# Mutating a minibinder against FabZ

The target is 3-hydroxyacyl-[acyl-carrier-protein] dehydratase FabZ from Caldicellulosiruptor saccharolyticus.

Target sequence: MYDVTSILQILPHRYPFLLVDRIIEIEEGKKAKGIKNVTINEPFFQGHFPGNPVMPGVLIVEAMAQVGAVAILSKEEFKGKTPFFAGIDKVRFKKVVRPGDVLLIETELISLKGYIGKAKATAYVEGEVVCEGELLFAIK

Starting binder sequence: GDDEEKKKKALEFLKKLLEQLKEFDEEYKDNDEESYQKAFKKLFKIFLFGEFLMMENGISAEDQFRFLMDLFPYDFEIQEAMIEANR

Predicted structure:
Amino acid sequence: MYDVTSILQILPHRYPFLLVDRIIEIEEGKKAKGIKNVTINEPFFQGHFPGNPVMPGVLIVEAMAQVGAVAILSKEEFKGKTPFFAGIDKVRFKKVVRPGDVLLIETELISLKGYIGKAKATAYVEGEVVCEGELLFAIK
Amino acid sequence: GDDEEKKKKALEFLKKLLEQLKEFDEEYKDNDEESYQKAFKKLFKIFLFGEFLMMENGISAEDQFRFLMDLFPYDFEIQEAMIEANR
């Protein structure tokens, strides 16, 4: 389990783009479960949208990538390296995410060939899938 | 100083990235899941490169949100369409 203080030592992301509050389960270099609390005071709800706050899909996917990055970078052989987000595939949004929701994010490494990796990611709210997809990254 | 010049150049480049959104309606004209996934992939690429530039050049949080706010209408439209297509 990693709290935000530990995550700050692993990820380079900072306000306003550090989107992972906690890692609750981790298998180093393979998979992780993380939490993002979605609150009314998130800066990306300024003007998005009046009377209808909805978390942007690009930020949901970014949060999924950050959970995966913690899983990869927690392994000693990758410590000090940076996974570069290279792309996405098969991304689907199934429900909107709003203030009051807690994202439970699961990521699992599918393959790693040389320095190119692919992970499967799924985000849940109250046990229901809100977003899923595949994340492509490079480790340098 | 050099930091202000670097920030100014990064902000100009971010504006050029956002110009890719001018023809974005054409990316999902077919109104099916495959076209929305393709459109979202392109939008996310713009977001990723913007994020990289902003982090590398120390762009203020306020300017970072301005960049994001220009993406958000397209993001919302695609997200809603995908949700409807998957029902």
């Amino acid at each position: 389990m990693y709290d935000v203080t530990s995550i700050l030592q692993i990820l380079p992301h900072r306000y306003p783009f550090l989107l992972v509050d906690r890692i609750i389960e981790i298998e180093e270099g393979k998979k992780a479960k993380g939490i993002k609390n979605v609150t009314i005071n998130e800066p990306f709800f300024q003007g998005h949208f009046p009377g209808n706050p909805v978390m942007p899909g690009v930020l949901i996917v970014e949060a999924m990538a950050q959970v995966g990055a913690v899983a990869i970078l927690s392994k000693e052989e990758f410590k000090g390296k940076t996974p570069f987000f290279a792309g996405i595939d098969k991304v689907r949004f199934k429900k909107v995410v709003r203030p009051g929701d807690v994202l439970l994010i699961e990521t699992e490494l599918i393959s790693l060939k040389g320095y190119i990796g692919k992970a499967k990611a799924t985000a849940y709210v109250e046990g229901e899938v809100v977003c899923e997809g595949e994340l492509l990254f490079a480790i340098k | 100083g050099d930091d202000e010049e670097k920030k100014k150049k990064a902000l100009e480049f971010l504006k050029k990235l956002l110009e890719q959104l001018k023809e974005f309606d054409e990316e999902y004209k077919d109104n099916d899941e495959e076209s929305y996934q393709k459109a979202f992939k392109k939008l996310f690429k713009i977001f990723l490169f913007g994020e990289f530039l902003m982090m590398e050049n120390g762009i203020s949080a306020e300017d970072q949100f301005r960049f994001l706010m220009d993406l958000f209408p397209y993001d919302f439209e695609i997200q809603e369409a995908m949700i409807e297509a998957n029902r």

All structures and binding outcomes here are computed predictions, not measurements.

## M to D at position 55

Applied to the starting sequence, this mutation is predicted to be binding-neutral. The binder's M55, in helix 2, rests against target P12 and H13, while the shorter, charged D55 finds no lasting partner. That hydrophobic contact appears dispensable. The parent sequence is unchanged.

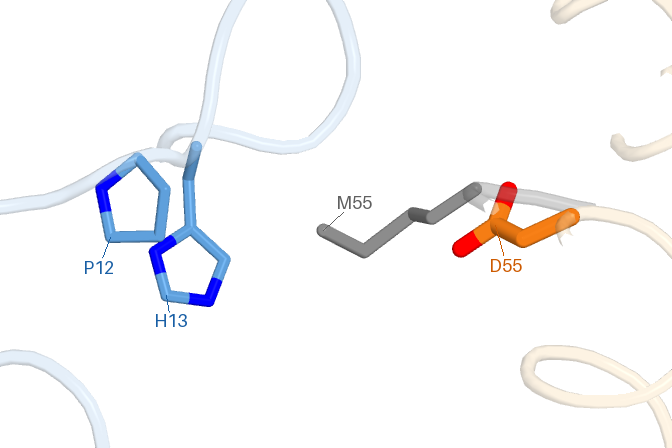
M to D at position 55, with the old side chain in gray, the new one in orange and target P12 and H13 in blue. Only one of the repeated predictions is pictured each time, with dashes for its possible hydrogen bonds; the text follows the consensus of the predictions, so the two can differ.

## F to M at position 65

Predicted binding strength for this mutant is higher than for the parent sequence. Both side chains reach from helix 3 to target P16, P43 and F44, so the contacts alone do not explain the gain. Flexible methionine may fit this nonpolar patch better than a rigid ring. The mutant becomes the parent sequence.

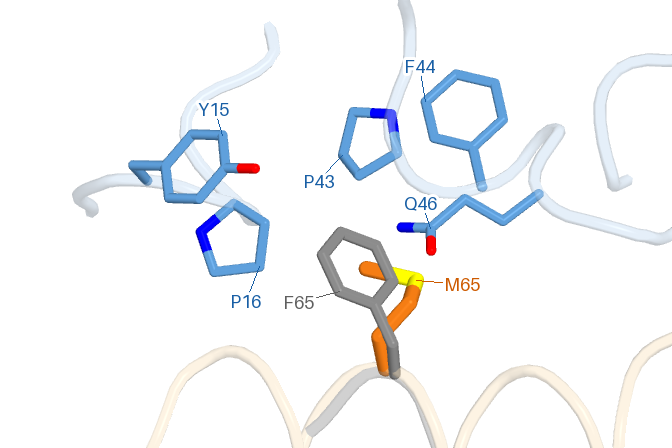
F to M at position 65, with target Y15, P16, P43, F44 and Q46.

## E to K at position 51, M to F at 65, D to P at 75

In summary, predicted binding moves sharply downward. Binder K51 replaces a like-charge pairing with target E62 by a salt bridge, while the restored F65 loses touch with target P16. In helix 3, binder D75 hydrogen-bonds to the backbone of target G57 and V58, whereas P75 merely touches V58. Proline cannot make those bonds and tends to distort helices, making it a likely but unisolated cause. The mutations are dropped.

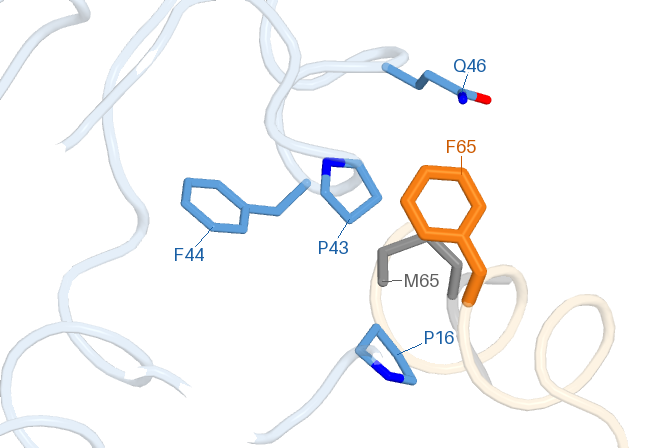
M to F at position 65, with target P16, P43, F44 and Q46.

## L to M at position 43, L to P at 48, D to M at 75

For binding to the target, this combination is predicted to be strongly detrimental. In binder helix 2, M43 and P48 give up the leucines' contacts with target V58 and F85, respectively. Binder M75 touches target V58 but forfeits the aspartate's backbone hydrogen bonds. Those lost bonds and a proline within a helix could both contribute. The parent sequence stays.

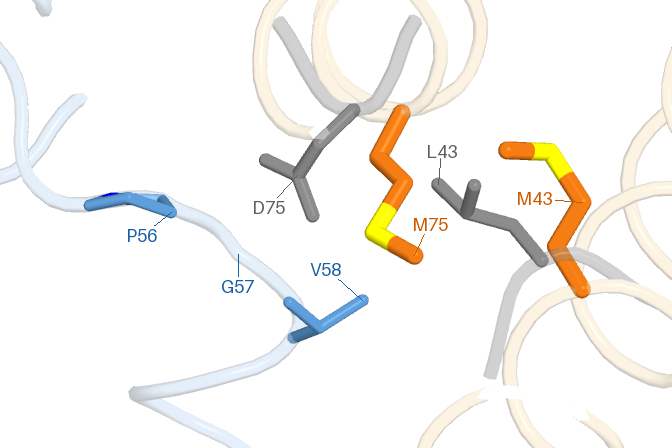
D to M at position 75 and L to M at 43, with target P56, G57 and V58.

## E to K at position 51, M to L at 65, F to Y at 76

Against the target, this mutant is predicted to perform on par with the parent sequence. Binder K51 again pairs with target E62, and Y76 adds target H48 to its contacts with F49 and V54. Binder L65 keeps target P16 and P43 but misses F44. Gains and losses may cancel, or each may be small. Nothing is carried forward.

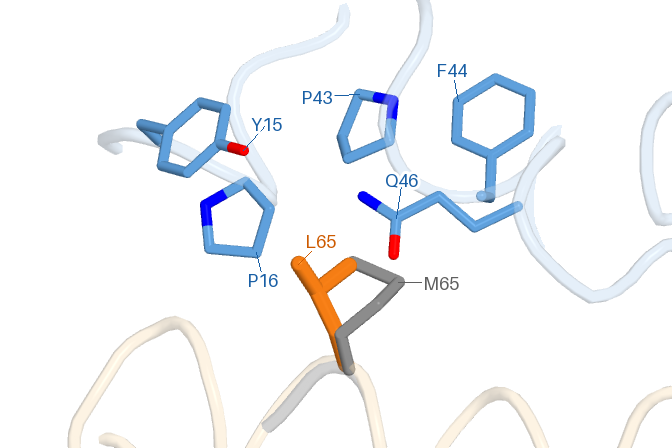
M to L at position 65, with target Y15, P16, P43, F44 and Q46.

## L to T at position 48, Q to H at 79, I to K at 83

For this mutant, the computed strength of binding shrinks greatly. Binder T48 loses target F85. In helix 3, H79 stays against target F93 but lacks the glutamine's hydrogen bond to the target M55 backbone. Binder I83 lies along target F93, K94, K95 and V96, of which K83 keeps only V96. A positive charge beside the target's lysines may be unfavorable, though the effects cannot be separated. The mutant is set aside.

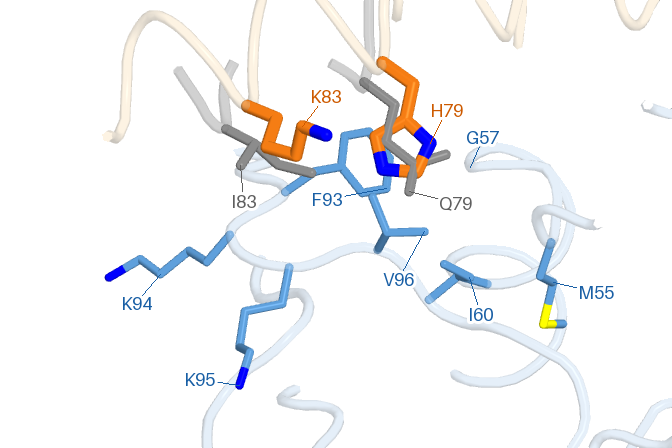
Q to H at position 79 and I to K at 83, with target M55, G57, I60, F93, K94, K95 and V96.

## F to V at position 47, L to A at 48, Q to Y at 79

Applied to the parent sequence, these mutations are binding-neutral in the prediction. Binder F47 spans target F17, V58, L59 and E62, while the smaller V47 reaches only V58. Binder A48 trades target F85 for F84 and A86. Binder Y79 keeps target F93, adds V54 and G57, and hydrogen-bonds to the backbone of V97 in place of M55. Its wider reach may offset the lost bulk in helix 2. The parent sequence is retained.

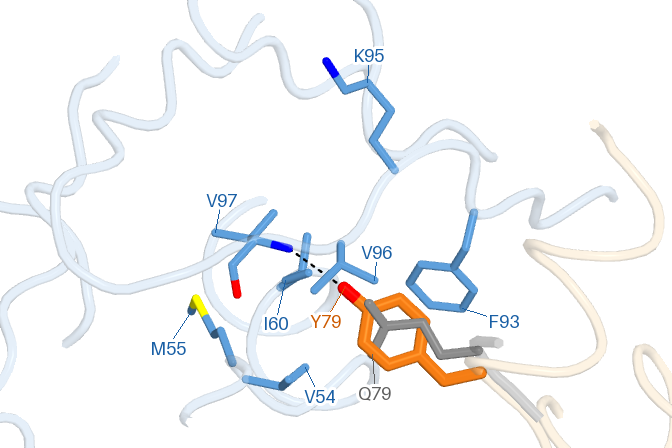
Q to Y at position 79, with target V54, M55, I60, F93, K95, V96 and V97.

## E to R at position 51, F to H at 76, M to L at 82

Modelled binding strength for this mutant seems higher than for the parent sequence. Binder R51 stays against target F17 and turns the repulsion with E62 into a salt bridge. Binder H76 keeps target F49 but releases V54, and L82 keeps target F93 but releases R92. The charge reversal is an appealing explanation, but it is not isolated, and K51 made the same bridge in mutants that did not improve. All three mutations enter the parent sequence.

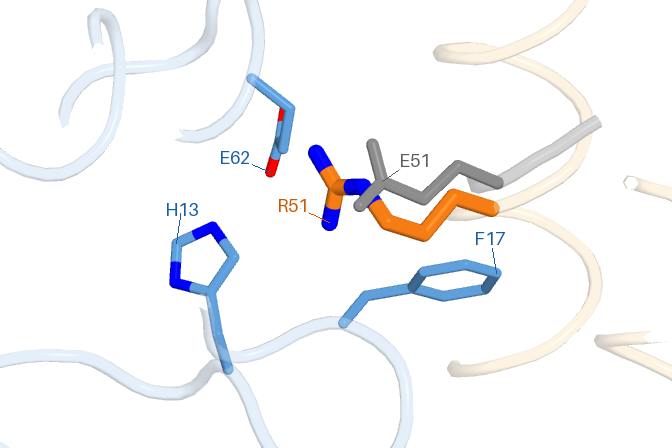
E to R at position 51, with target H13, F17 and E62.

## E to N at position 33, L to F at 43, M to L at 65

Taken together, these mutations send predicted binding steeply downward. Binder E33 only grazes target R92, and N33 has no stable contact. Binder F43 touches target V58 as the leucine does, while L65 loses target F17 and F44. Since L65 was tolerated in an earlier combination, crowding by F43 or the lost negative charge near target R92 may contribute. None is kept.

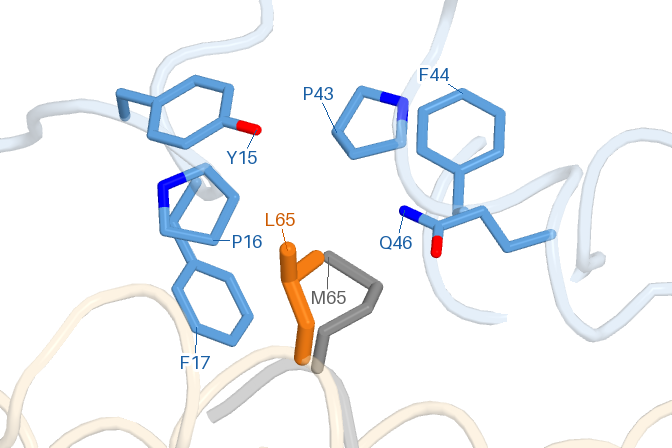
M to L at position 65, with target Y15, P16, F17, P43, F44 and Q46.

## F to Y at position 44, Q to I at 64, N to S at 86

This set is predicted to be severely detrimental to binding. The mutant cannot be placed reliably on the target, so its contacts are unknown. In the parent sequence, binder F44 sits against target V58, V61, G87 and I88, a largely nonpolar site that may not accept a hydroxyl. Binder Q64 meets target P16 and F17, and N86 touches target R92 and hydrogen-bonds to the F93 backbone. Any of the mutations could be responsible, and all are discarded.

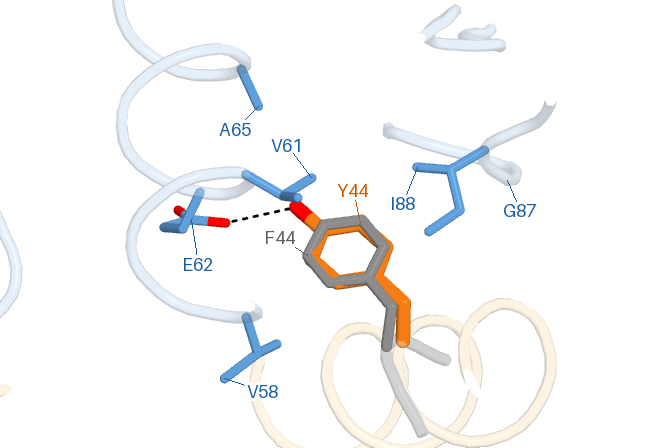
F to Y at position 44, with target V58, V61, E62, A65, G87 and I88.

## I to V at position 83

Against the target, this mutant is expected to perform about as well as the parent sequence. Binder V83, shorter by a carbon, holds target F93, K94 and K95 but no longer reaches V96. A smaller hydrophobic side chain seems sufficient here. The parent sequence keeps I83.

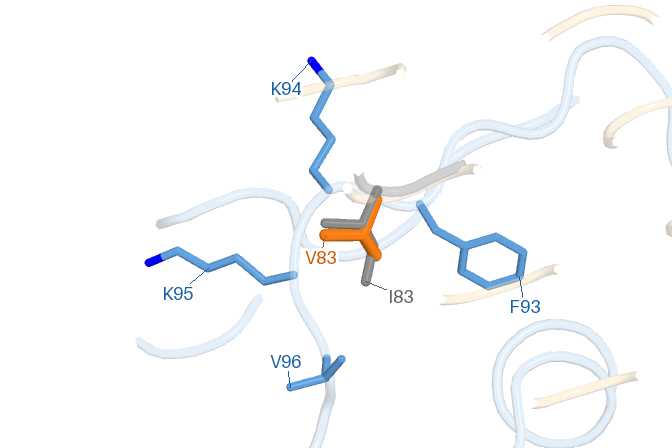
I to V at position 83, with target F93, K94, K95 and V96.

## D to E at position 75, L to I at 82, I to V at 83

The predicted strength of binding shrinks substantially for this mutant. Binder E75 keeps the hydrogen bond to the target G57 backbone and gains one to H48, but loses the one to V58. Binder I82 adds target R92, V83 keeps only target F93, and binder Q79 and N86 lose their bonds to the target backbone. As V83 is neutral alone, suspicion falls on I82 or on the longer E75, which may displace helix 3. The mutations are not adopted.

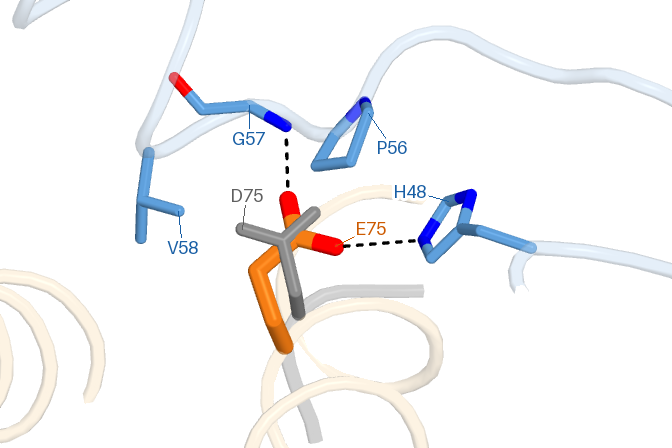
D to E at position 75, with target H48, P56, G57 and V58.

## Q to L at position 37

Applied to the parent sequence, this mutation is predicted to disfavor binding. The amide of binder Q37, in helix 2, hydrogen-bonds to the backbone of target V91. Leucine touches the same residue but cannot form that bond, and nonpolar contact is apparently a poor substitute. Q37 stays.

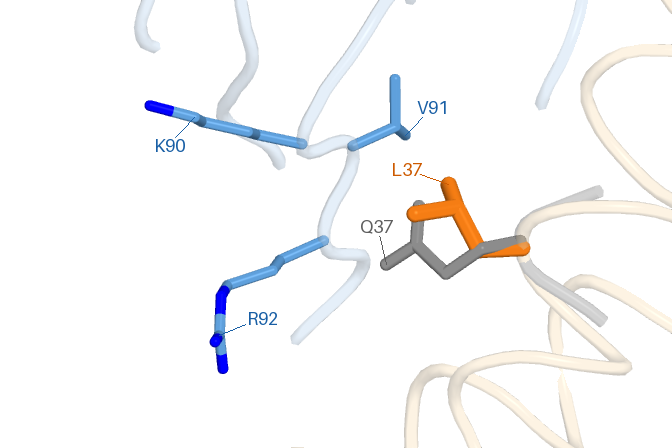
Q to L at position 37, with target K90, V91 and R92.

## N to T at position 86

Computed binding strength for this mutant is lower than for the parent sequence. Like the asparagine, binder T86 touches target R92 and hydrogen-bonds to the F93 backbone, so its own contacts do not explain the decline. Nearby, binder I83 loses target V96, hinting at a shift in the end of helix 3. N86 is retained.

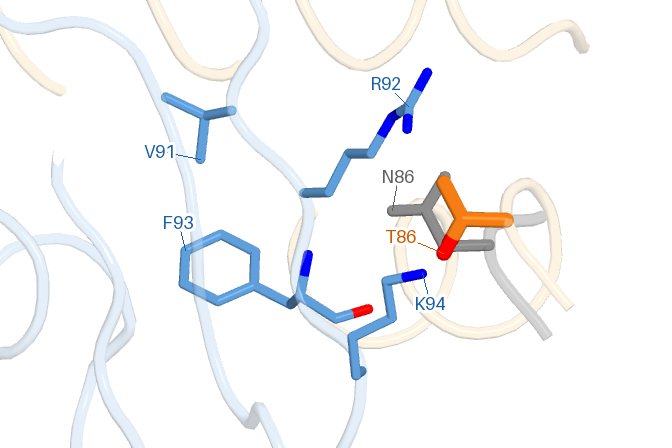
N to T at position 86, with target V91, R92, F93 and K94.

## L to I at position 48

In summary, predicted binding moves in neither direction. Binder L48 rests on target F85, whereas I48 only brushes F85 and E62. Together with the tolerated A48 combination, this suggests that close packing here is not essential. The parent sequence keeps L48.

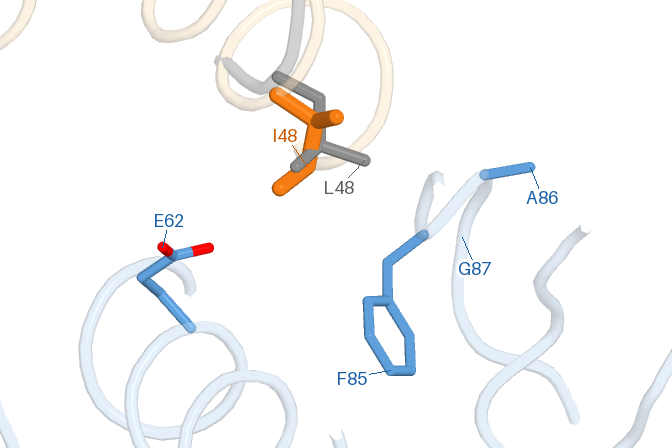
L to I at position 48, with target E62, F85, A86 and G87.

## I to M at position 83

For binding to the target, this mutation is predicted to be neutral. Binder M83 covers target F93, K94, K95 and V96 just as isoleucine does, suggesting that nonpolar character matters more than exact shape. I83 remains.

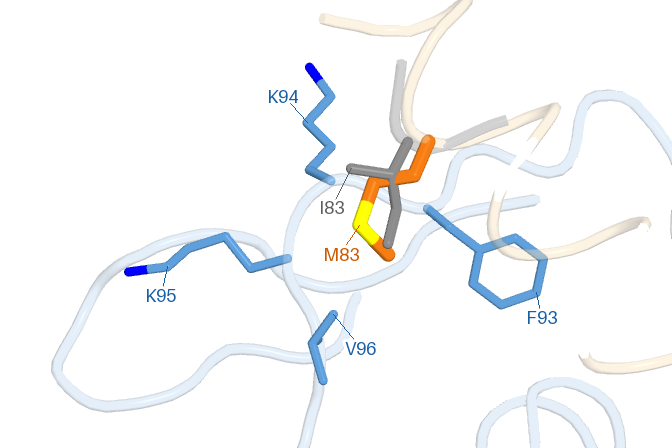
I to M at position 83, with target F93, K94, K95 and V96.

## L to N at position 82

Against the target, this mutant is predicted to perform worse than the parent sequence. Binder L82 lies against target F93. N82 keeps that contact, touches R92 and adds hydrogen bonds to the backbone of V91 and F93. These bonds may not repay the cost of stripping water from an amide, and asparagine suits a helix less well than leucine. L82 is kept.

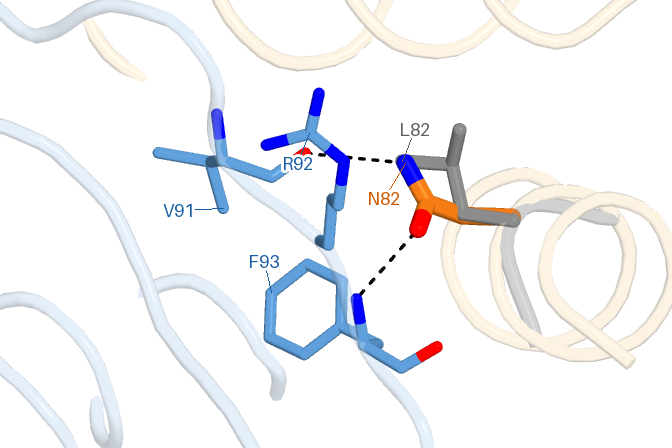
L to N at position 82, with target V91, R92 and F93.

## The final design

The best design carries F to M at position 65, E to R at 51, F to H at 76 and M to L at 82. Its interface is modelled with confidence, and it is predicted to bind better than the starting design.

Final binder sequence: GDDEEKKKKALEFLKKLLEQLKEFDEEYKDNDEESYQKAFKKLFKIFLFGRFLMMENGISAEDQMRFLMDLFPYDHEIQEALIEANR

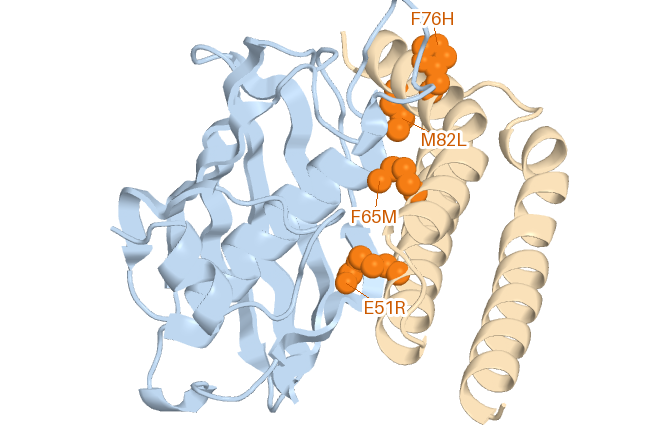
The final complex, with the target in pale blue, the binder in pale orange and side chains that differ from the start as orange spheres.

## What the target wants from a binder

The predictions favor hydrophobic faces on helices 2 and 3. Binder F40 and F44 cover the patch around target V58, V61 and I88, while L68 meets target F17 and L59, and F72 meets target F44, H48 and P56. Of these binder residues, only F44 was mutated, and only in combination. Methionine is preferred to phenylalanine at binder position 65, and leucine to asparagine at 82. Position 83 accepts isoleucine, valine or methionine, and positions 48 and 55 appear more forgiving.

The predictions also favor well-placed polar groups facing the target backbone: binder Q37 at target V91, N86 at F93, and D75 at G57 and V58. Every mutant replacing D75 fares far worse, although each carries other mutations. Binder Q79 bonds to target M55, with tyrosine tolerated in one combination. Binder R51 complements target E62, but its benefit is seen only alongside H76 and L82.

The predictions argue against leucine at 37, threonine at 86 and asparagine at 82. With less certainty, they also discourage prolines in the interface helices, tyrosine at 44 and lysine at 83.